Q: The target is the bacterial transcriptional regulator MraZ: MFRGANKVILDSKGRLAMPTRYRERIMDRSNGRLIATVDRSDRCLLIYPLPDWEEIELKLRRLPSLNPVARRLQRLMIGYATDLDLDNSGRVLIPPSLREYAGLSRAAMLIGQGSRFELWDEAHWNECREQWMNVDETAEALPPELETLSL

The starting minibinder is: HLTEAERRRREERRDFRELLEMLRGQKREMEEYRRRGGERDERSYAATALIFRELREDAIRIWRRLKRQ

Computed backbone of the complex, before any changes:
């Protein structure tokens, strides 16, 4: 659905131009309506077309909130969730709270990842990319209960 | 009489077991979505898979803490 890495520039108000190749699909999928929220692990923003986010939010709300892991995930993803709209010029405004969370200033990377985008500060993206390319993963043995729980 | 550390460990073991049950249910749900097919089920699969990955990562972190103790 969405794929590829794009360098984008945020203006002083926090607007960015959505790459042209994505705009038609965003209009088709959600009439320009998007939801941005946060990713805890990588400190980036996650941006979904509204229908895709609505399904995620529904499933998040059904998690048992007494479990502290589930409650934290609910608080972060739903709590930061913010409506974005693709305007007539193909731009979206990233609110200050989300820019602060992801450390966004000016240069950013917009990454198409199937049904969503990721928006990263460019310097942070480059740092993590180097780590991904150079990681010699040493897998610690997992308990049987977790080994059988894979996709 | 449990110490505060022992209470925390007991709570973490409970949380881990609850996470495993959630993950098992989500995996069954995803297998059902894949079997049925269709655009709506594809969206539901993607949403469940995202949450599954997040919860599984946290379950691994808890397990590592419990193993070290």
């Amino acid at each position: 659905m969405f794929r590829g890495a794009n360098k984008v520039i945020l203006d002083s108000k926090g607007r960015l131009a959505m790459p042209t190749r994505y705009r038609e699909r965003i209009m088709d999928r959600s009439n320009g309506r998007l939801i941005a929220t946060v990713d805890r692990s990588d400190r980036c923003l996650l941006i979904y077309p509204l229908p895709d986010w609505e399904e995620i939010e529904l499933k998040l709300r059904r998690l048992p909130s007494l479990n502290p892991v589930a409650r934290r995930l609910q608080r972060l993803m739903i709590g930061y969730a913010t409506d974005l709209d693709l305007d007539n010029s193909g731009r979206v405004l990233i609110p200050p709270s989300l820019r602060e969370y992801a450390g966004l200033s000016r240069a950013a990377m917009l990454i198409g990842q199937g049904s969503r985008f990721e928006l990263w500060d460019e310097a942070h993206w480059n740092e993590c990319r180097e780590q991904w390319m150079n990681v010699d993963e040493t897998a610690e043995a997992l308990p049987p209960e977790l080994e059988t729980l894979s996709l | 009489h449990l110490t505060e550390a022992e209470r925390r460990r007991r709570e973490e073991r409970r949380d881990f077991r609850e996470l495993l049950e959630m993950l098992r249910g989500q995996k069954r749900e995803m297998e059902e979505y894949r079997r049925r097919g269709g655009e709506r089920d594809e969206r539901s699969y993607a949403a469940t898979a995202l949450i599954f990955r997040e919860l599984r990562e946290d379950a691994i972190r808890i397990w590592r803490r419990l193993k070290r103790q």

A: All structures and outcomes here are computed predictions, with no experiment behind them.

Q: Binder Ala46 grazes target Ser115, and binder Arg61 sits near the like-charged target Arg40. What's the likely effect of Ala46Asn/Arg61Glu?

A: Likely no real change, so the start remains the running best. Asn46 still only grazes the target, and Glu61 removes the charge conflict without finding a steady partner.

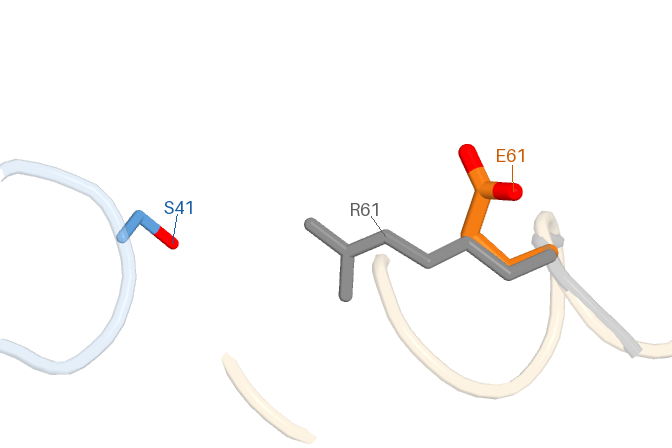
Arg61Glu near target Ser41, with the old side chain gray, the new one orange and the target blue. These views use one predicted model apiece and draw its polar contacts as dashes; only those that persist from model to model count as bonds in the text.

Q: Binder Lys27 hydrogen-bonds to the target's Thr148 backbone, Phe52 rests on target Leu149 and Leu151, and Ala59 brushes target Leu146. Gain, loss or no change from Lys27Arg/Phe52Tyr/Ala59Glu?

A: A large predicted loss, with no reliable binding arrangement. Added polarity beside these leucines may be costly, but no single edit can be blamed.

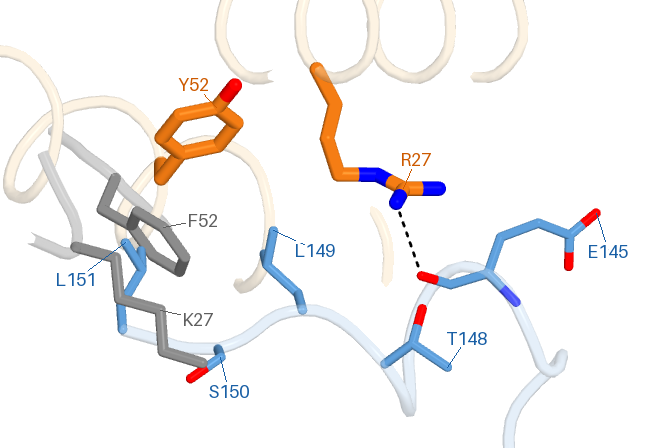
Phe52Tyr and Lys27Arg with target Thr148, Leu149 and Leu151.

Q: Binder Asp15 touches target Pro68, while Arg43 and Lys67 form salt bridges with target Asp52 and Glu140. Is Asp15Arg/Arg43Met/Lys67Phe likely to hurt?

A: Yes, it likely hurts badly. Arg15 still touches the proline, but Met43 meets only target Glu55, and Phe67 has no steady partner. Both bridges vanish, as does binder Arg64's to target Glu140, which probably explains the drop.

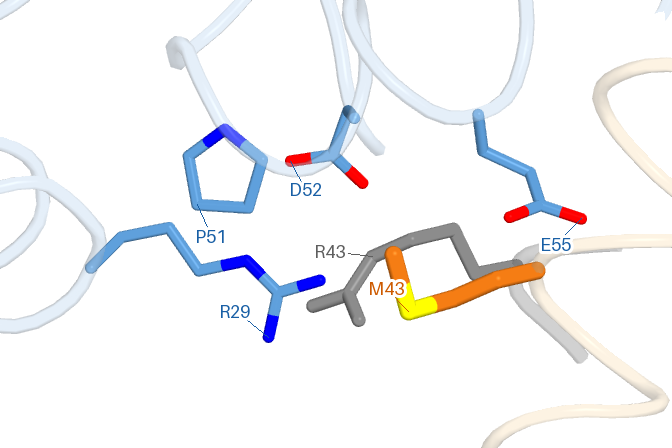
Arg43Met with target Arg29, Pro51, Asp52 and Glu55.

Q: Binder Arg43 also lies against target Pro51 and Glu55, Ser44 hydrogen-bonds to that glutamate, and Ala46 skims target Ser115. How does Arg43Ala/Ser44Ala/Ala46Val rate?

A: It is predicted to hurt greatly. All three new side chains scarcely reach the target. The likely cost is that alanine supplies neither the salt bridge nor the hydrogen bond.

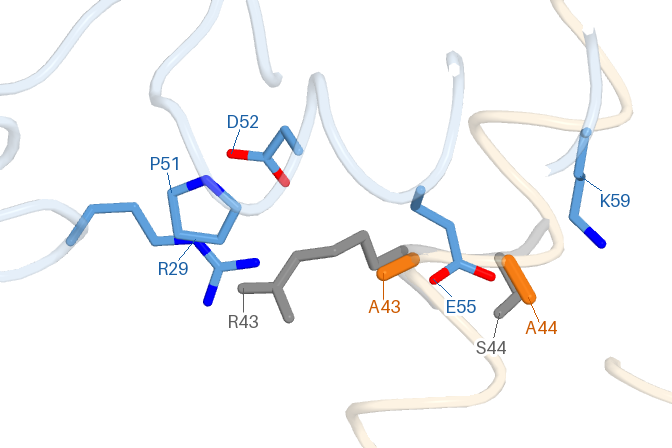
Arg43Ala and Ser44Ala with target Asp52, Glu55 and Lys59.

Q: Binder Leu19 touches target Val69, Leu23 meets target Leu149, and Ala47 nestles against target Glu55, Ile56 and Lys59. What should Leu19Phe/Leu23Glu/Ala47Gln do?

A: Likely weaken binding sharply, and no convincing complex emerges. Charge beside a leucine, or extra bulk where alanine fits, could be responsible.

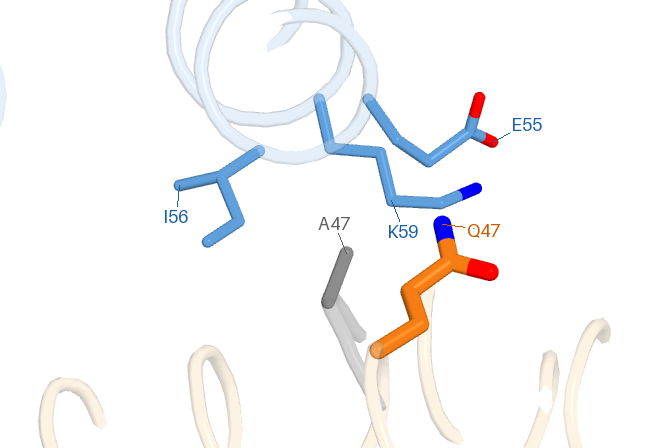
Ala47Gln overlaid on the running best's pose, with target Glu55, Ile56 and Lys59.

Q: Binder Glu29 and Thr48 hold target Lys59 by a salt bridge and a hydrogen bond, and Ile60 contacts target Leu142 and Leu146. Gain, loss or no change from Glu29Phe/Thr48Leu/Ile60Val?

A: A large computed loss, with the binder's placement uncertain. Taking polar partners from the lysine and shortening a hydrophobic contact may both matter.

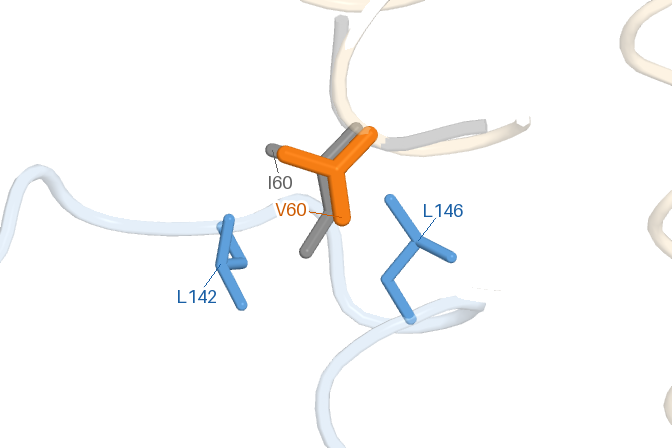
Ile60Val with target Leu142 and Leu146.

Q: Binder Ser44 hydrogen-bonds to target Glu55, and Arg56 to the backbone of target Leu146 and Leu149. Would Ser44Glu/Arg56Tyr hurt?

A: Yes, probably severely. Tyr56 keeps only the bond to target Leu146. Glu44 pairs with target Lys59 but sits beside the negative Glu55, and binder Arg43 loses its salt bridge, so repulsion may unsettle that patch.

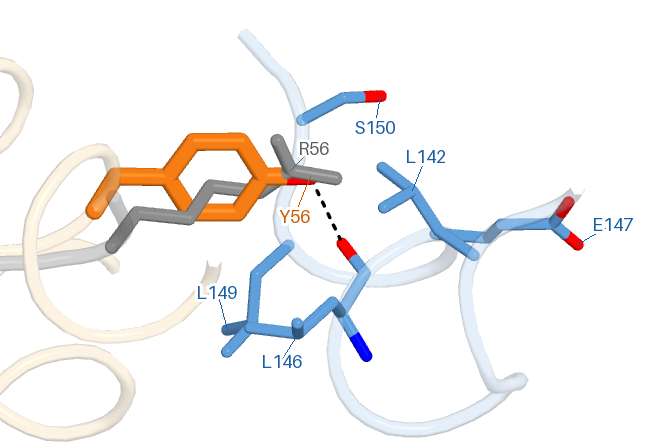
Arg56Tyr with target Leu146, Leu149 and Ser150.

Q: Binder Ile51 sits against target Lys59, Leu60 and Leu63, and Phe52 against target Leu149 and Leu151. Rate Ile51Met/Phe52Tyr: helps, hurts or neutral?

A: It hurts, by prediction. Both keep their partners, and Tyr52 adds a hydrogen bond to the target's Leu149 backbone. However, binder Arg56 and Ile60 lose contacts with target Leu146, which may outweigh that gain.

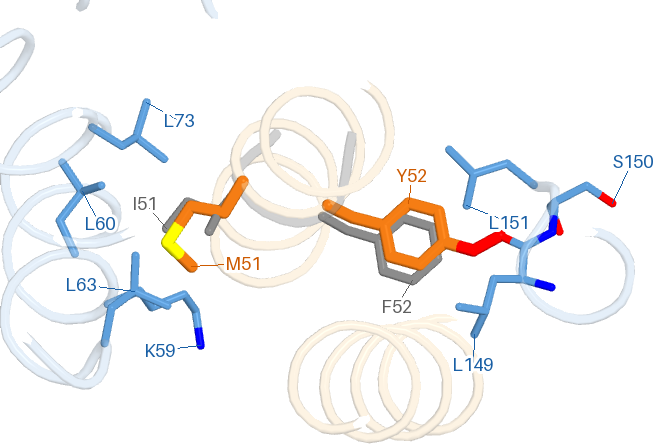
Ile51Met and Phe52Tyr with target Leu60, Leu63, Leu149 and Leu151.

Q: Binder Leu19 contacts target Val69, Leu20 contacts target Glu145 and Leu146, and Glu54 touches target Leu73 near the like-charged Asp39. What's the likely effect of Leu19Arg/Leu20Ala/Glu54Arg?

A: Likely a large loss, without a dependable bound structure. Giving up both leucines plausibly costs more than any relief of repulsion returns.

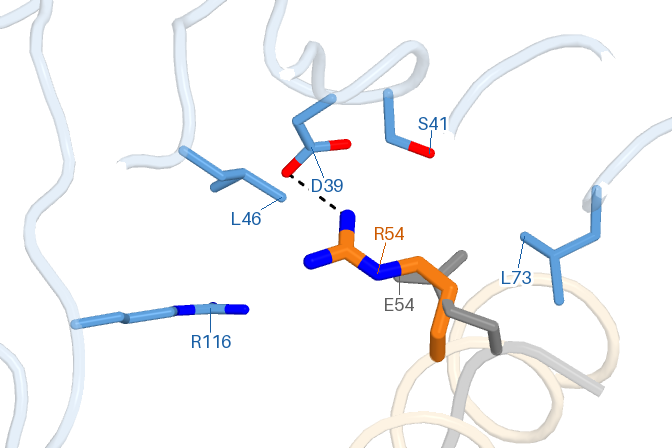
Glu54Arg with target Asp39, Leu73 and Arg116.

Q: Binder Ser44 and Thr48 hydrogen-bond to target Glu55 and Lys59, respectively. Gain, loss or no change from Ser44Ala/Thr48Asn?

A: No real change is expected, so the running best stays. Asn48 keeps the lysine bond, while Ala44 gives up the glutamate bond. Serine thus seems dispensable, which casts suspicion on Arg43Ala in the earlier candidate containing Ser44Ala.

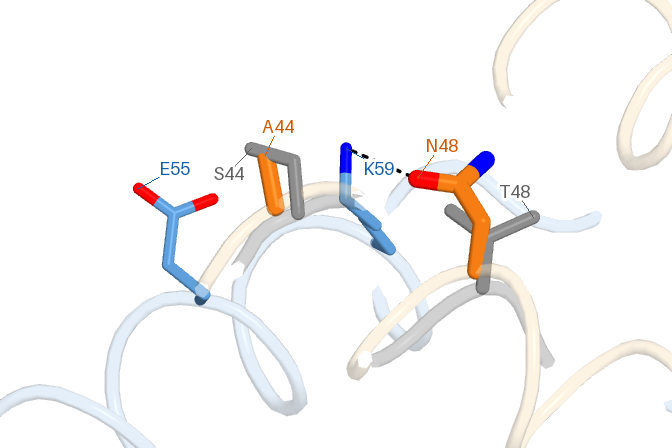
Ser44Ala and Thr48Asn with target Glu55 and Lys59.

Q: Binder Leu50 rests on target Tyr48 and Met77, and Leu55 lightly touches target Leu63, Val69, Ala70 and Leu73. Is Leu50Phe/Leu55Glu likely to hurt?

A: Yes, it likely does. Phe50 trades target Tyr48 for Leu46 and Ile56, and Glu55 brings charge into hydrophobic surroundings. Either the bulk or the charge could be at fault.

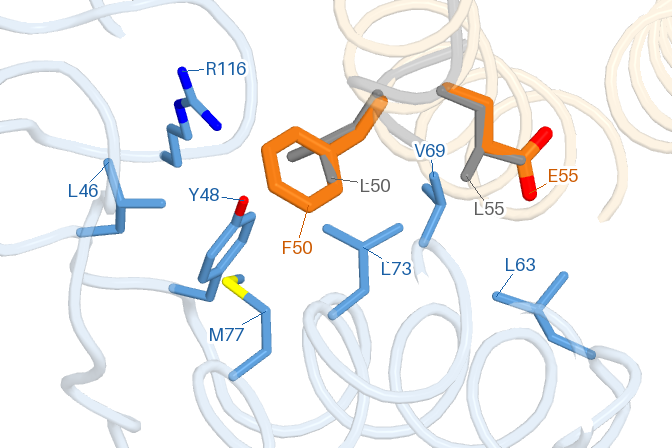
Leu50Phe and Leu55Glu with target Leu46, Tyr48, Leu73 and Met77.

Q: Binder Leu19 meets target Val69, Arg24 meets target Leu149, and Leu50 meets target Tyr48 and Met77. How does Leu19Lys/Arg24Leu/Leu50Ile rate?

A: It should hurt greatly, and the modelled placement is unreliable. Each candidate replacing Leu19 shares this fate, hinting that it matters, though other edits always accompany it.

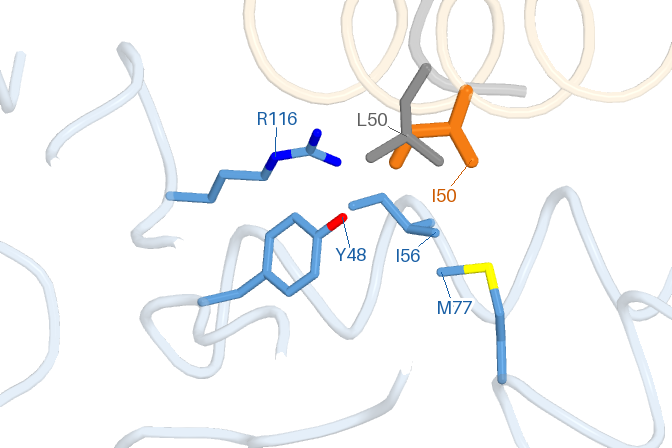
Leu50Ile with target Tyr48, Ile56 and Met77.

Q: With binder Leu50 on that same patch and Arg56 bonded to the target's Leu146 and Leu149 backbone, what should Leu50Met/Arg56Lys do?

A: Likely very little, and neither edit is kept. Met50 contacts target Ile56 and Met77, and Lys56 retains the bond to target Leu149. Preserving a flexible hydrophobic chain and a positive hydrogen-bond donor seems sufficient.

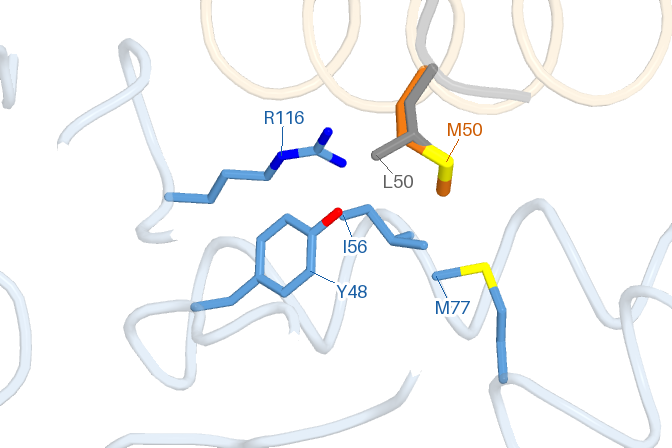
Leu50Met with target Tyr48, Ile56 and Met77.

Q: Binder Glu18 hydrogen-bonds to target Asn67, Leu50 touches target Tyr48 and Met77, and Arg64 pairs with target Glu140. Gain, loss or no change from Glu18Leu/Leu50Trp/Arg64His?

A: A predicted loss. Trp50 hydrogen-bonds to target Tyr48 and reaches Leu60, but Leu18 loses its hydrogen bond, and His64 swaps the salt bridge for a bond to the target's Ala141 backbone. Those polar losses may outweigh the added packing.

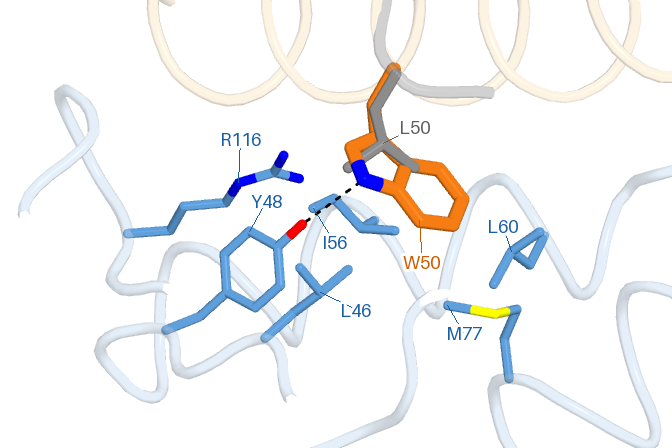
Leu50Trp with target Tyr48, Ile56, Leu60 and Met77.

Q: Binder Leu23 leans on target Leu149, and Ile60 on target Leu142 and Leu146. Would Leu23Phe/Ile60Ala hurt?

A: Yes, probably a great deal. Phe23 adds contact with target Leu146, but Ala60 hardly reaches that residue and binder Phe16 loses it. The ring may disturb its neighbours while alanine leaves a gap.

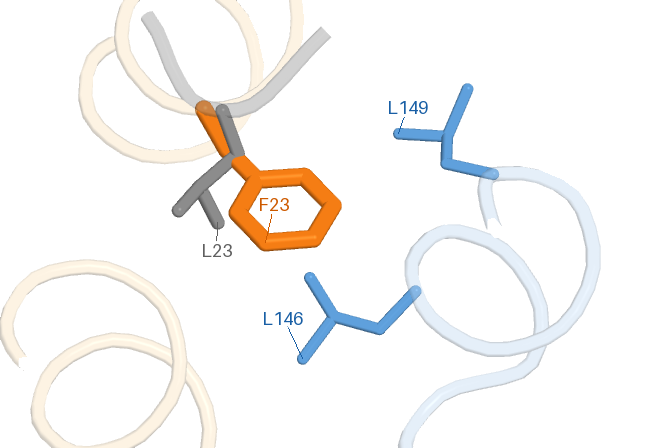
Leu23Phe with target Leu146 and Leu149.

Q: Binder Asp15 lies on target Pro68, and Arg61 sits near the positive target Arg40. Rate Asp15Ile/Arg61Glu: helps, hurts or neutral?

A: It is predicted to help, and this candidate becomes the running best. Ile15 rests on the proline, while Glu61 has no steady partner. Since Arg61Glu changes little alongside Ala46Asn, the gain may come from matching proline's nonpolar ring, though Asp15Ile is not tested alone.

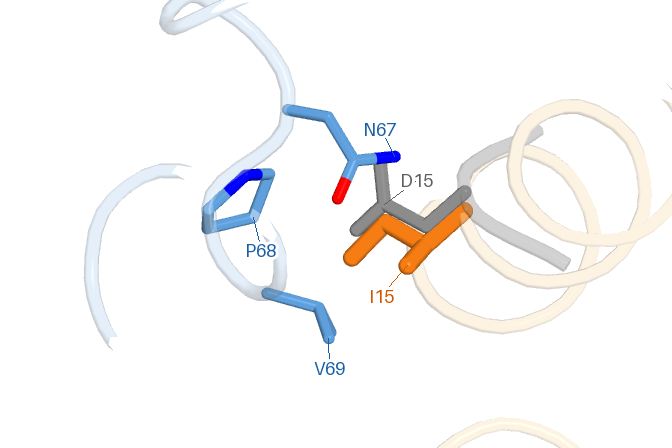
Asp15Ile with target Asn67, Pro68 and Val69.

Q: Now binder Thr48 bonds to target Lys59, while Glu54 and Asp58 form salt bridges with target Arg40, Glu54 also lying near target Asp39. What's the likely effect of Thr48Asn/Glu54Asn/Asp58Gly?

A: Likely a gain, and all three edits join the running best. Asn48 keeps its bond, Asn54 touches target Arg40 and Leu73, and Gly58 makes little contact. Binder Glu57 now pairs with target Arg40, so the benefit may lie in easing repulsion from Asp39 while keeping that arginine partnered.

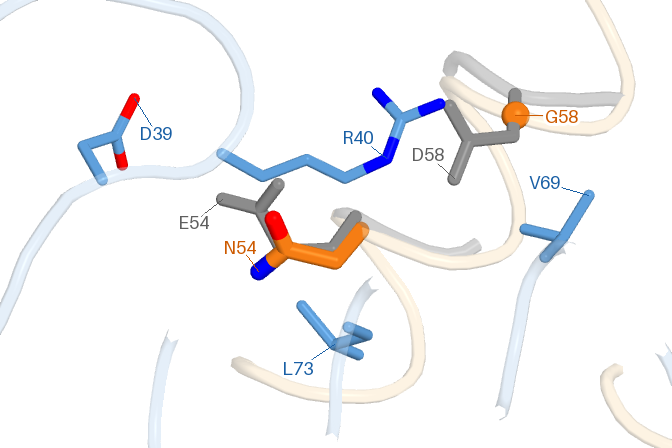
Glu54Asn and Asp58Gly with target Asp39, Arg40, Val69 and Leu73.

Q: Binder Asn48 bonds to target Lys59, and Glu57 engages target Arg40 and Ser41. Gain, loss or no change from Asn48Trp/Glu57Trp?

A: A modelled loss. Trp48 merely leans on the lysine, binder Tyr33 loses its own bond to it, and Trp57 finds no lasting contact. Aromatic bulk seems a poor substitute for these polar partners.

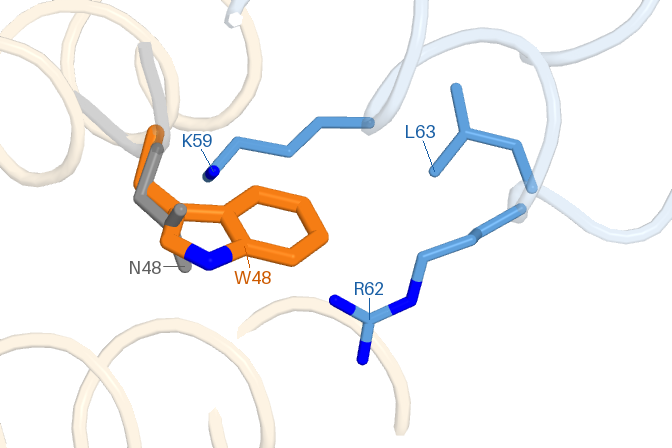
Asn48Trp with target Lys59, Arg62 and Leu63.

Q: Which design is best overall?

A: The one carrying Asp15Ile/Thr48Asn/Glu54Asn/Asp58Gly/Arg61Glu, predicted to be far better than the start: HLTEAERRRREERRIFRELLEMLRGQKREMEEYRRRGGERDERSYAANALIFRNLREGAIEIWRRLKRQ

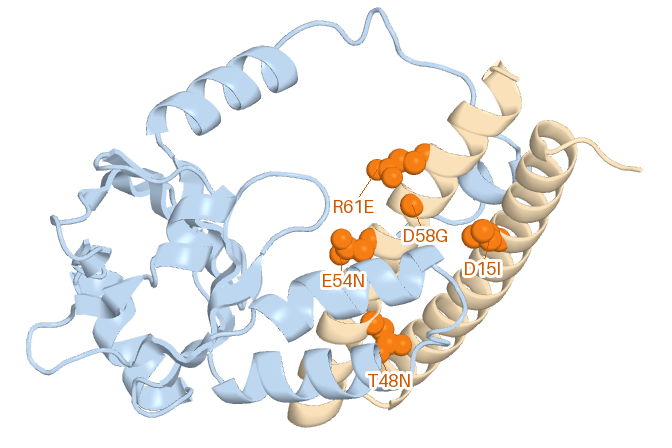
The final complex, with the target pale blue, the binder pale orange and side chains changed from the start as orange spheres.

Q: What does this target want from a binder?

A: The predictions favor a closely fitted hydrophobic core. Binder Phe16, Leu20, Leu23, Phe52 and Ile60 cover the target's leucine-rich stretch from Leu142 to Leu151. Binder Ile15 and Leu19 meet target Pro68 and Val69, while the small Ala47 and branched Ile51 fit the target helix around Lys59. Binder position 50 appears to accept leucine or methionine.

Around that core, they favor complementary polar groups: binder Arg43 and Arg64 for target Asp52 and Glu140, and binder Glu57 and Glu61 for target Arg40. Threonine or asparagine at 48 suits target Lys59, arginine or lysine at 56 suits the target's Leu149 backbone, and neutral residues at 54 and 58 appear to work together.

They argue against putting charges in the core, shrinking its side chains, or trading polar partners for hydrophobic bulk. Because every candidate combines edits, these preferences at single positions remain inferences.